Researcher: This site offers exposed strand backbone, nonpolar side chains and the end of a helix, so a binder has to replace the water around both polar and greasy groups. The target is a LytTR family DNA-binding domain-containing protein from Bacillota, possibly just one domain of it, and the binder is a nanobody.

The target sequence is: MSRFYTANKRLYCETTTGTCLVHSHLHTLMDQLPPHQFLRISSSEIVRIACVKNFTLTKWGSFQVNLTTGTTTYASRRYTQQIRKAAQL

The starting nanobody is: QLQLVESGGGLVQPGGSLRLSCEASGFTFGRSWAGWYRQAPGKQRELVAFIEGESRIGYADSVKGRFTISRDNAKNTVYLQMNSLRPEDTAIYYCATLRVNPGNPNTLQFYWGKGTPVTVSS

In silico complex, binder last:
Amino acid sequence: MSRFYTANKRLYCETTTGTCLVHSHLHTLMDQLPPHQFLRISSSEIVRIACVKNFTLTKWGSFQVNLTTGTTTYASRRYTQQIRKAAQL
Amino acid sequence: QLQLVESGGGLVQPGGSLRLSCEASGFTFGRSWAGWYRQAPGKQRELVAFIEGESRIGYADSVKGRFTISRDNAKNTVYLQMNSLRPEDTAIYYCATLRVNPGNPNTLQFYWGKGTPVTVSS
Repeated sequence: MSRFYTANKRLYCETTTGTCLVHSHLHTLMDQLPPHQFLRISSSEIVRIACVKNFTLTKWGSFQVNLTTGTTTYASRRYTQQIRKAAQL
Repeated sequence: QLQLVESGGGLVQPGGSLRLSCEASGFTFGRSWAGWYRQAPGKQRELVAFIEGESRIGYADSVKGRFTISRDNAKNTVYLQMNSLRPEDTAIYYCATLRVNPGNPNTLQFYWGKGTPVTVSS
């Protein structure tokens, strides 16, 4: 699996074979996940760090998050500071 | 060319030790985030340890107390000292770093080594 995200008030897990519904809430899931394996990138989305190809800075000061699966998603400004620190920006 | 080369893997008995090395060429690690990942057959790649800056270090719970990550900037190398090895530590171990892409300064890129296999078996 590459990410968890909320849409239409439901929590989904993206996998190699498709998308699955998760019977939990994002904050509860983040507390249960290994903290060094996953990165919360917005109020509604968590990605597996090993599935991140790169981060590209947008004109709005957030990061486009490009996954190795080909999926593109976005980290909001609030959640980008740790990414900047990791790259020593 | 920007490369990471892992070495130090091999076959070891349970309870044994190995020291993995990851040497960077074409760039310097400096203070950038660097990490060791592993992937066992049929499993997803997992972070084992990371180092960021001088002393920000973290470990997966499964290796805490047994593995130690370190960085030697004079040798441009990141190490993973693995002690008290168990059969479940059997995996291919990969080095990774996060760096500004020299061709695109707006992009932070993960770079990966090709991996070094570790087998813990009687």

Modeller: Every structure and binding outcome here is predicted by computation, not measured. Numbering runs sequentially along each chain, with no antibody scheme. Each round mutates the best design so far, called the reference, and is judged against it.

Researcher: Start with S32A in CDR1, where Ser32 only grazes the target's Ala86 and Gln88. Does the variant lose or gain affinity?

Modeller: It gains predicted affinity and becomes the reference. Ala32 makes a backbone hydrogen bond with target Gln88, and binder Leu98 now rests against target Ala86. Removing the hydroxyl may let the loop settle closer to the end of the helix.

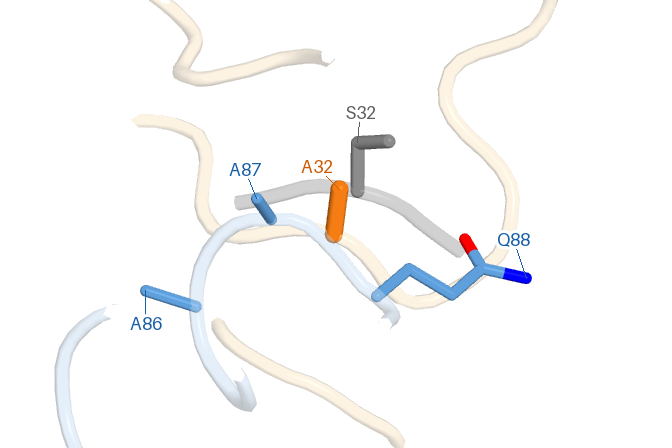
S32A, with the old side chain gray, the new one orange, and target Ala86, Ala87 and Gln88 blue. Dashes in these pictures mark polar contacts in a single prediction; the description keeps to bonds found in a majority of the models.

Researcher: In CDR3, Leu98 lies against target Phe55, Ala86 and Ala87, while Asn106 pairs its backbone with target Leu57. Say whether L98F+N106D raises binding.

Modeller: It doesn't; predicted binding falls sharply, and the reference stays. No reliable bound arrangement emerges, so there are no contacts to read. The larger ring, the new charge or both could be responsible.

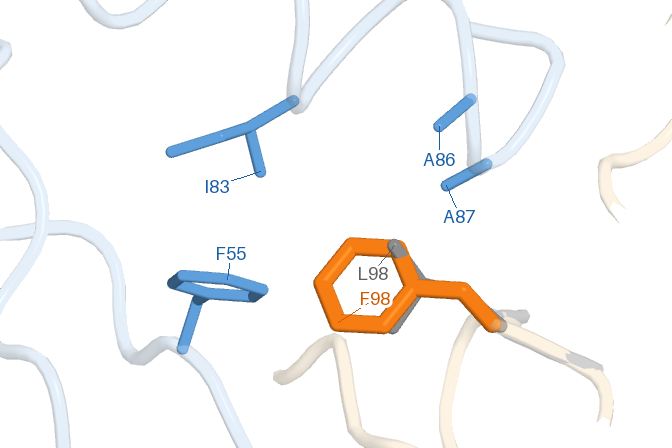
L98F overlaid on the reference pose, beside target Phe55, Ile83, Ala86 and Ala87.

Researcher: In CDR2, Glu52 touches target Ala86 and hydrogen-bonds to its backbone, and Gly58 brushes target His36. Would the nanobody bind better or worse after E52K+G58Q?

Modeller: Worse, by the prediction, so neither is kept. Lys52 bonds to the backbone of target Lys85 and touches Ala86 and Gln88, while Gln58 bonds to target His36. However, binder Trp33 loses its backbone pairing and packing with target Ala86, and binder Arg31 stops packing against target Gln88. The new contacts may not repay that disturbance of CDR1.

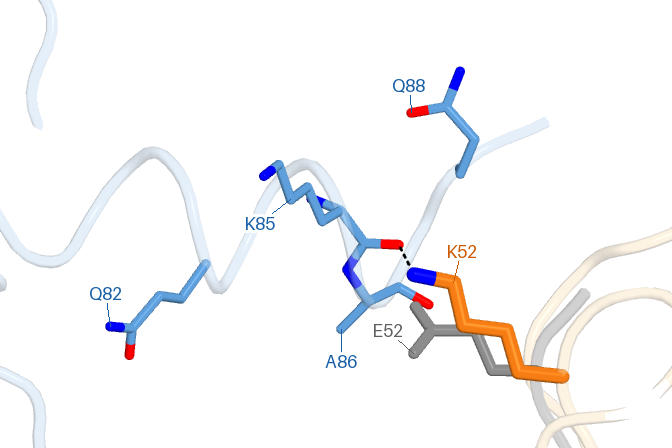
E52K with target Gln82, Lys85, Ala86 and Gln88.

Researcher: Next is V100I+L108Y in CDR3. Val100 touches target Leu89. Leu108 pairs its backbone with target Phe55 and nestles among Phe55, Phe63, Ile83, Ala87 and Leu89. Is affinity lost or gained?

Modeller: Predicted affinity is lost, and the pair is dropped. Tyr108 keeps the backbone bond but packs against only target Phe63 and Ala87. Ile100 has no lasting contact, and binder Ala32 loses its bond to target Gln88. A rigid ring with a polar tip may fit this nonpolar pocket poorly, though either mutation could contribute.

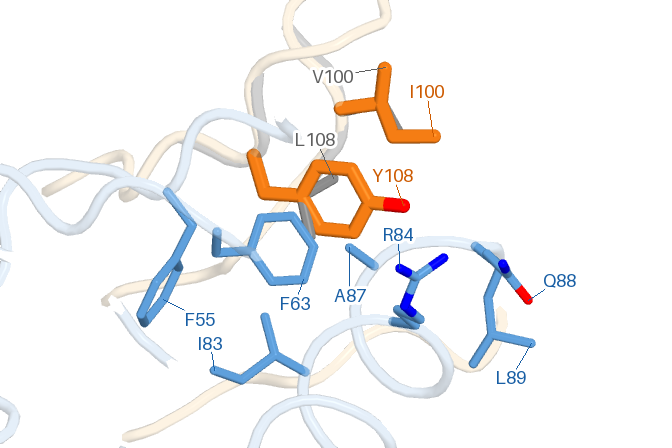
V100I+L108Y with target Phe55, Phe63, Ile83, Ala87 and Leu89.

Researcher: Take L98F alone, replacing the leucine that meets target Phe55, Ala86 and Ala87. Does it raise binding?

Modeller: No, it greatly lowers predicted binding and is discarded. No dependable pose is found, so this mutation suffices for a large loss without N106D. The space between the target's strand and helix probably fits leucine but not a phenyl ring.

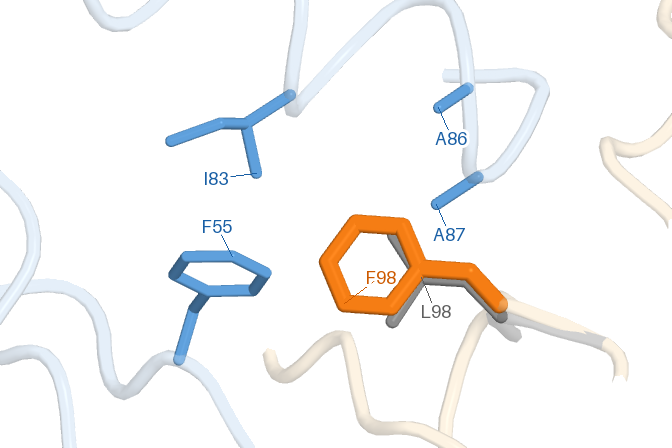
L98F placed on the reference pose, with target Phe55, Ile83, Ala86 and Ala87.

Researcher: Trp33 in CDR1 packs against target Ala86 and pairs backbones with it. Asn106 has just its backbone bond to target Leu57. Is binding better or worse after W33Y+N106L?

Modeller: Better, as modelled, and this becomes the reference. Tyr33 keeps both tryptophan contacts, while Leu106 keeps the backbone bond and adds packing against target Leu57. Binder Ala32 loses its bond to target Gln88, and binder Leu108 and Phe110 lose contact with target Ile83 and Phe55, respectively. The smaller ring or the added nonpolar contact could help, but this round cannot separate them.

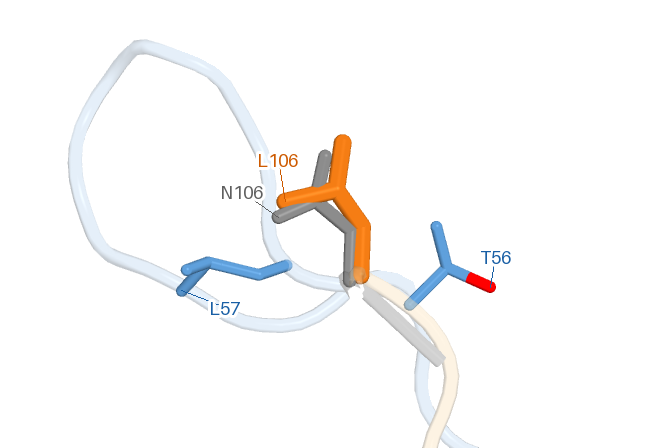
N106L with target Thr56 and Leu57.

Researcher: Val100 now only skims target Leu89. Leu108 still pairs with target Phe55 and sits among Phe55, Phe63, Ala87 and Leu89. Does V100I+L108Q lose or gain affinity?

Modeller: It loses a great deal of predicted affinity, so the reference holds. The complex has no trustworthy pose. Burying a polar amide among nonpolar side chains is a likely cost, although the effect of V100I is not isolated.

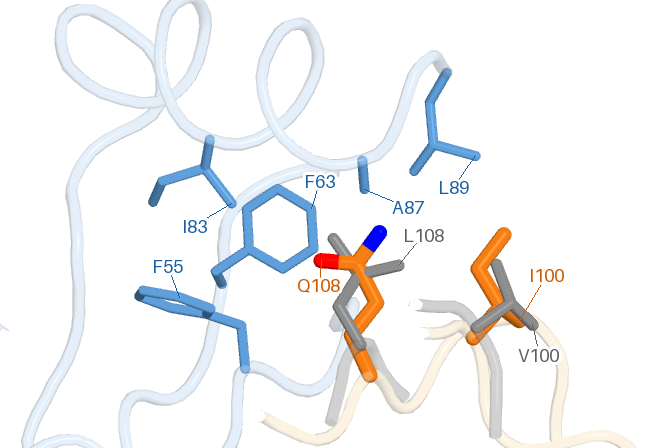
V100I+L108Q overlaid on the reference pose, with target Phe55, Phe63, Ala87 and Leu89.

Researcher: Ala32 lightly touches target Ala86 and Gln88. Phe110, in CDR3, leans on target Val52 and pairs backbones with Lys53. Say whether A32H+F110Y raises binding.

Modeller: It doesn't; computed binding drops, and neither is retained. His32 touches target Gln88, and Tyr110 touches target Ile49, Val52 and Phe55 but loses the Lys53 pairing. Binder Tyr33 gives up target Ala86 for His36, and the framework gains contacts with target His36 and Ala50. The nanobody seems to shift, sacrificing two backbone pairings.

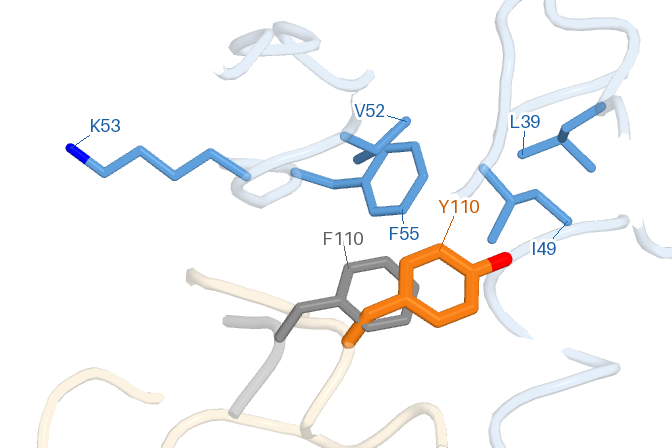
F110Y with target Ile49, Val52, Lys53 and Phe55.

Researcher: Thr107 in CDR3 rests on target Asn54 and hydrogen-bonds to Thr56. Would binding be better or worse after T107Y?

Modeller: Far worse in the prediction, so threonine stays. With no credible pose, the cause is uncertain. Threonine is small and favors strands, whereas tyrosine may be too long to keep that hydrogen bond beside the target's strand.

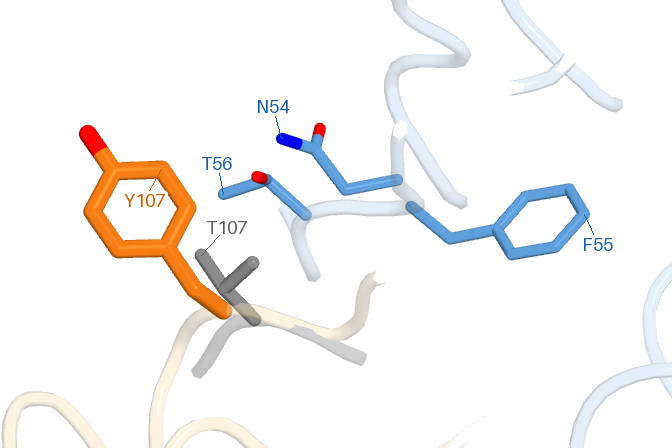
T107Y laid onto the reference pose, with target Asn54, Phe55 and Thr56.

Researcher: G58F+F110Y changes the glycine that brushes target His36 and the phenylalanine that meets target Val52 and Lys53. Does affinity fall or rise?

Modeller: It is predicted to fall, leaving the reference unchanged. Phe58 reaches target Pro35, and Tyr110 again touches target Ile49, Val52 and Phe55 without the Lys53 pairing. Contacts form elsewhere with target His36 and Gln88, while others with Met1, Ala50 and Lys53 disappear. Both Tyr110 variants lose the same pairing, which casts suspicion on the added hydroxyl without isolating it.

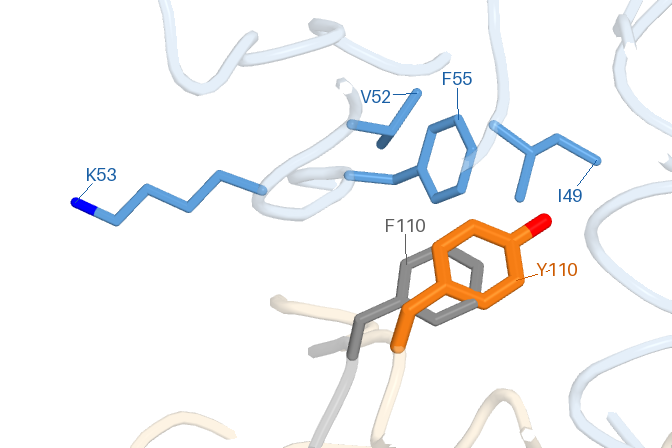
F110Y beside target Ile49, Val52, Lys53 and Phe55.

Researcher: L108E replaces the leucine surrounded by target Phe55, Phe63, Ala87 and Leu89. Does that raise binding?

Modeller: No, expected binding drops steeply, and leucine stays. No convincing complex forms. Stripping water from a carboxylate is costly, and this nonpolar pocket probably offers nothing in return.

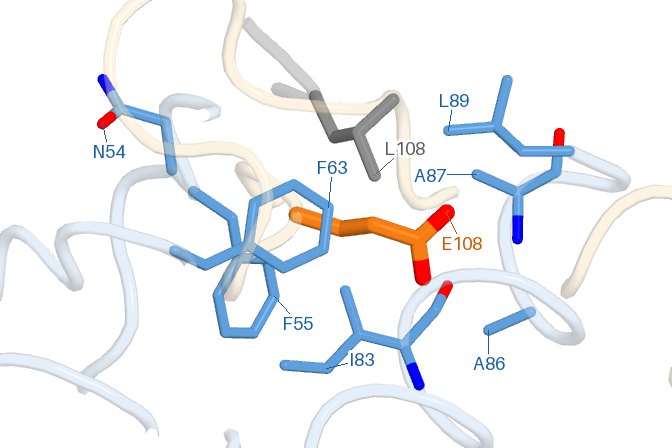
L108E overlaid on the reference pose, with target Phe55, Phe63, Ala87 and Leu89.

Researcher: In the current reference, Leu98 contacts target Phe55 and Ala86. Is binding better or worse with L98F in this background?

Modeller: Much worse, as predicted, and it is not kept. Again there is no reliable pose, suggesting that the mutations at binder positions 33 and 106 make no extra room for the ring.

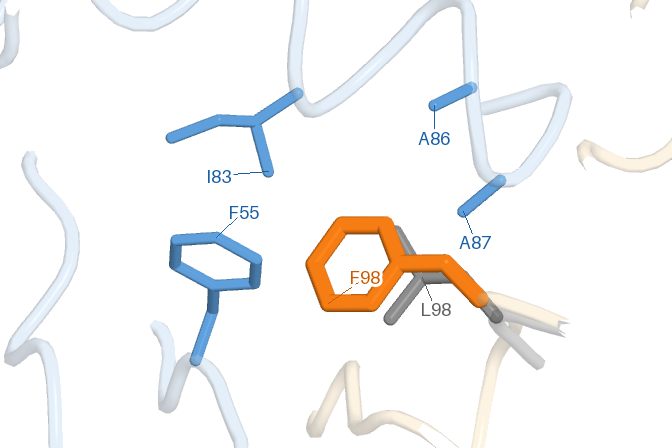
L98F superimposed on the reference pose, near target Phe55, Ile83, Ala86 and Ala87.

Researcher: In CDR2, Phe50 lies against target His36, and Glu52 now hardly reaches target Ala86. Does F50M+E52D lose or gain affinity?

Modeller: It loses modelled affinity and is set aside. Met50 only grazes target His36, and Asp52 makes no persistent contact. Losing ring-against-ring packing, shortening the reach of position 52, or both could explain it.

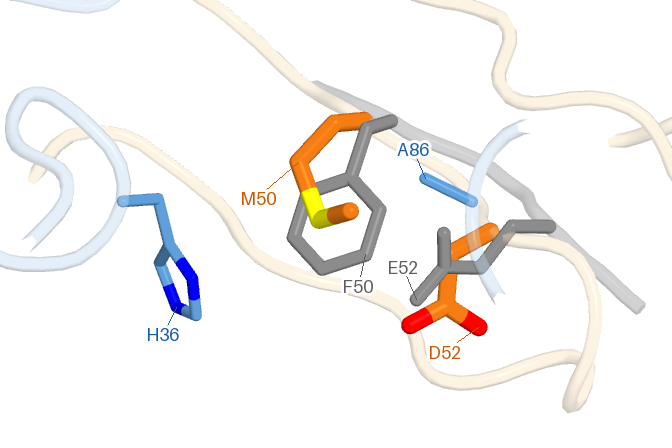
F50M+E52D with target His36 and Ala86.

Researcher: E52Q+L108I changes that same glutamate near target Ala86, plus the leucine among target Phe55, Phe63, Ala87 and Leu89. Say whether it raises binding.

Modeller: It does, in the prediction, and becomes the reference. Gln52 packs against target Ala86, and Ile108 keeps all four neighbors and the backbone pairing. Binder Ala32 gains packing with target Ala87 and a bond to Gln88, and binder Val100 settles on target Leu89, though binder Gln109 loses its bonds to target Lys53 and Asn54. Removing a negative charge near the helix's carbonyl-rich end may help, as may isoleucine's different branching, but neither can be credited alone.

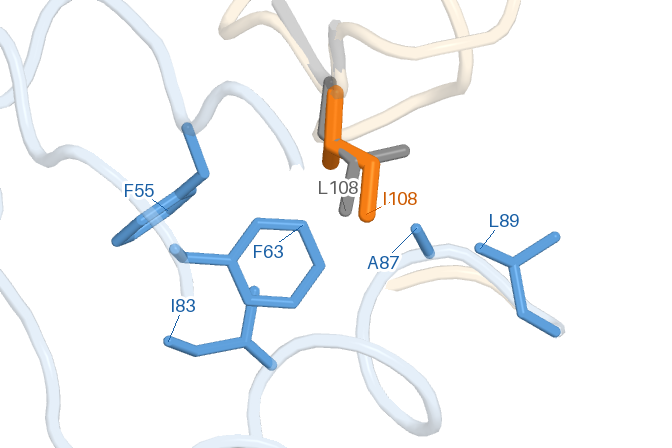
L108I with target Phe55, Phe63, Ile83, Ala87 and Leu89.

Researcher: Phe50 still meets target His36, and Ile108 occupies that pocket. Would binding be better or worse after F50I+I108Y?

Modeller: Far worse, as computed, so the reference stands. Ile50 still touches target His36, while Tyr108 keeps its backbone pairing but loses target Leu89. Binder Ala32 loses target Ala87 and Gln88, and binder Leu47 trades its bond to target Gln37 for packing, although binder Gln109 regains both bonds. Both Tyr108 variants lose the Leu89 contact and the Ala32 bond, hinting that the ring displaces the end of the helix. F50I may add to the cost.

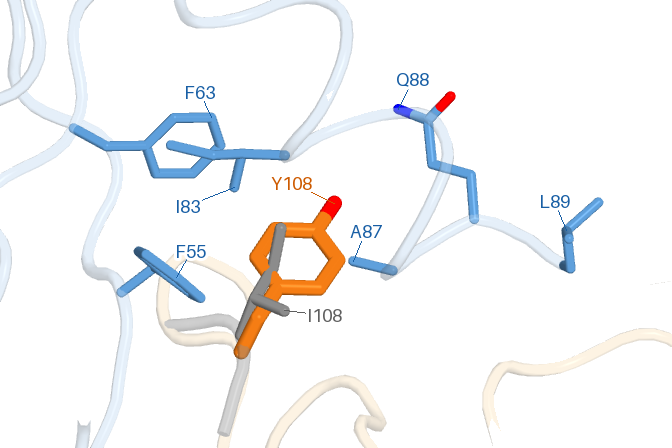
I108Y with target Phe55, Phe63, Ala87, Gln88 and Leu89.

Researcher: Leu106 packs against target Leu57 and pairs backbones with it. Does L106N, restoring the starting residue, lose or gain affinity?

Modeller: Neither; predicted affinity is about the same, and the reference keeps leucine. Asn106 preserves the backbone bond without the packing, so that packing seems to matter little. This hints that W33Y drives the earlier gain, though the background differs.

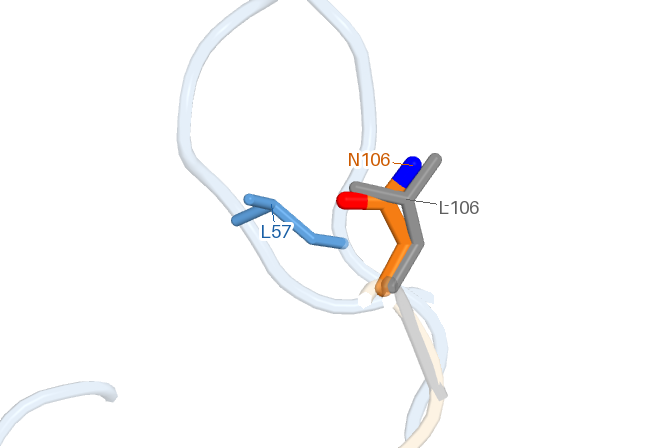
L106N with target Leu57.

Researcher: Which design is best overall?

Modeller: The one carrying S32A+W33Y+E52Q+N106L+L108I. It is predicted to bind far better than the start, with a confidently modelled interface.

Its sequence is: QLQLVESGGGLVQPGGSLRLSCEASGFTFGRAYAGWYRQAPGKQRELVAFIQGESRIGYADSVKGRFTISRDNAKNTVYLQMNSLRPEDTAIYYCATLRVNPGNPLTIQFYWGKGTPVTVSS

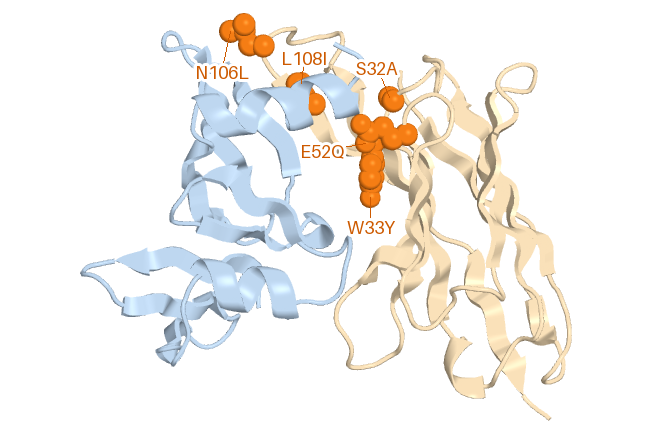
The whole final complex, with the target pale blue, the binder pale orange, and side chains that differ from the start as orange spheres.

Researcher: What does this target want from a binder?

Modeller: The predictions favor backbone pairing from binder positions 106, 108 and 110 to target Leu57, Phe55 and Lys53, and from position 33 to target Ala86. In CDR3 they favor isoleucine or leucine at 108, leucine at 98, threonine at 107 and probably phenylalanine at 110, while 106 accepts leucine or asparagine. Elsewhere they favor a small alanine at 32 and, on evidence from paired mutations only, tyrosine at 33, neutral glutamine at 52 and phenylalanine at 50 against target His36.

They argue most clearly against aromatic bulk at 98 or 107 and a negative charge at 108. Less directly, they disfavor glutamine or tyrosine at 108, and mutations that add side-chain contacts at the expense of backbone pairing.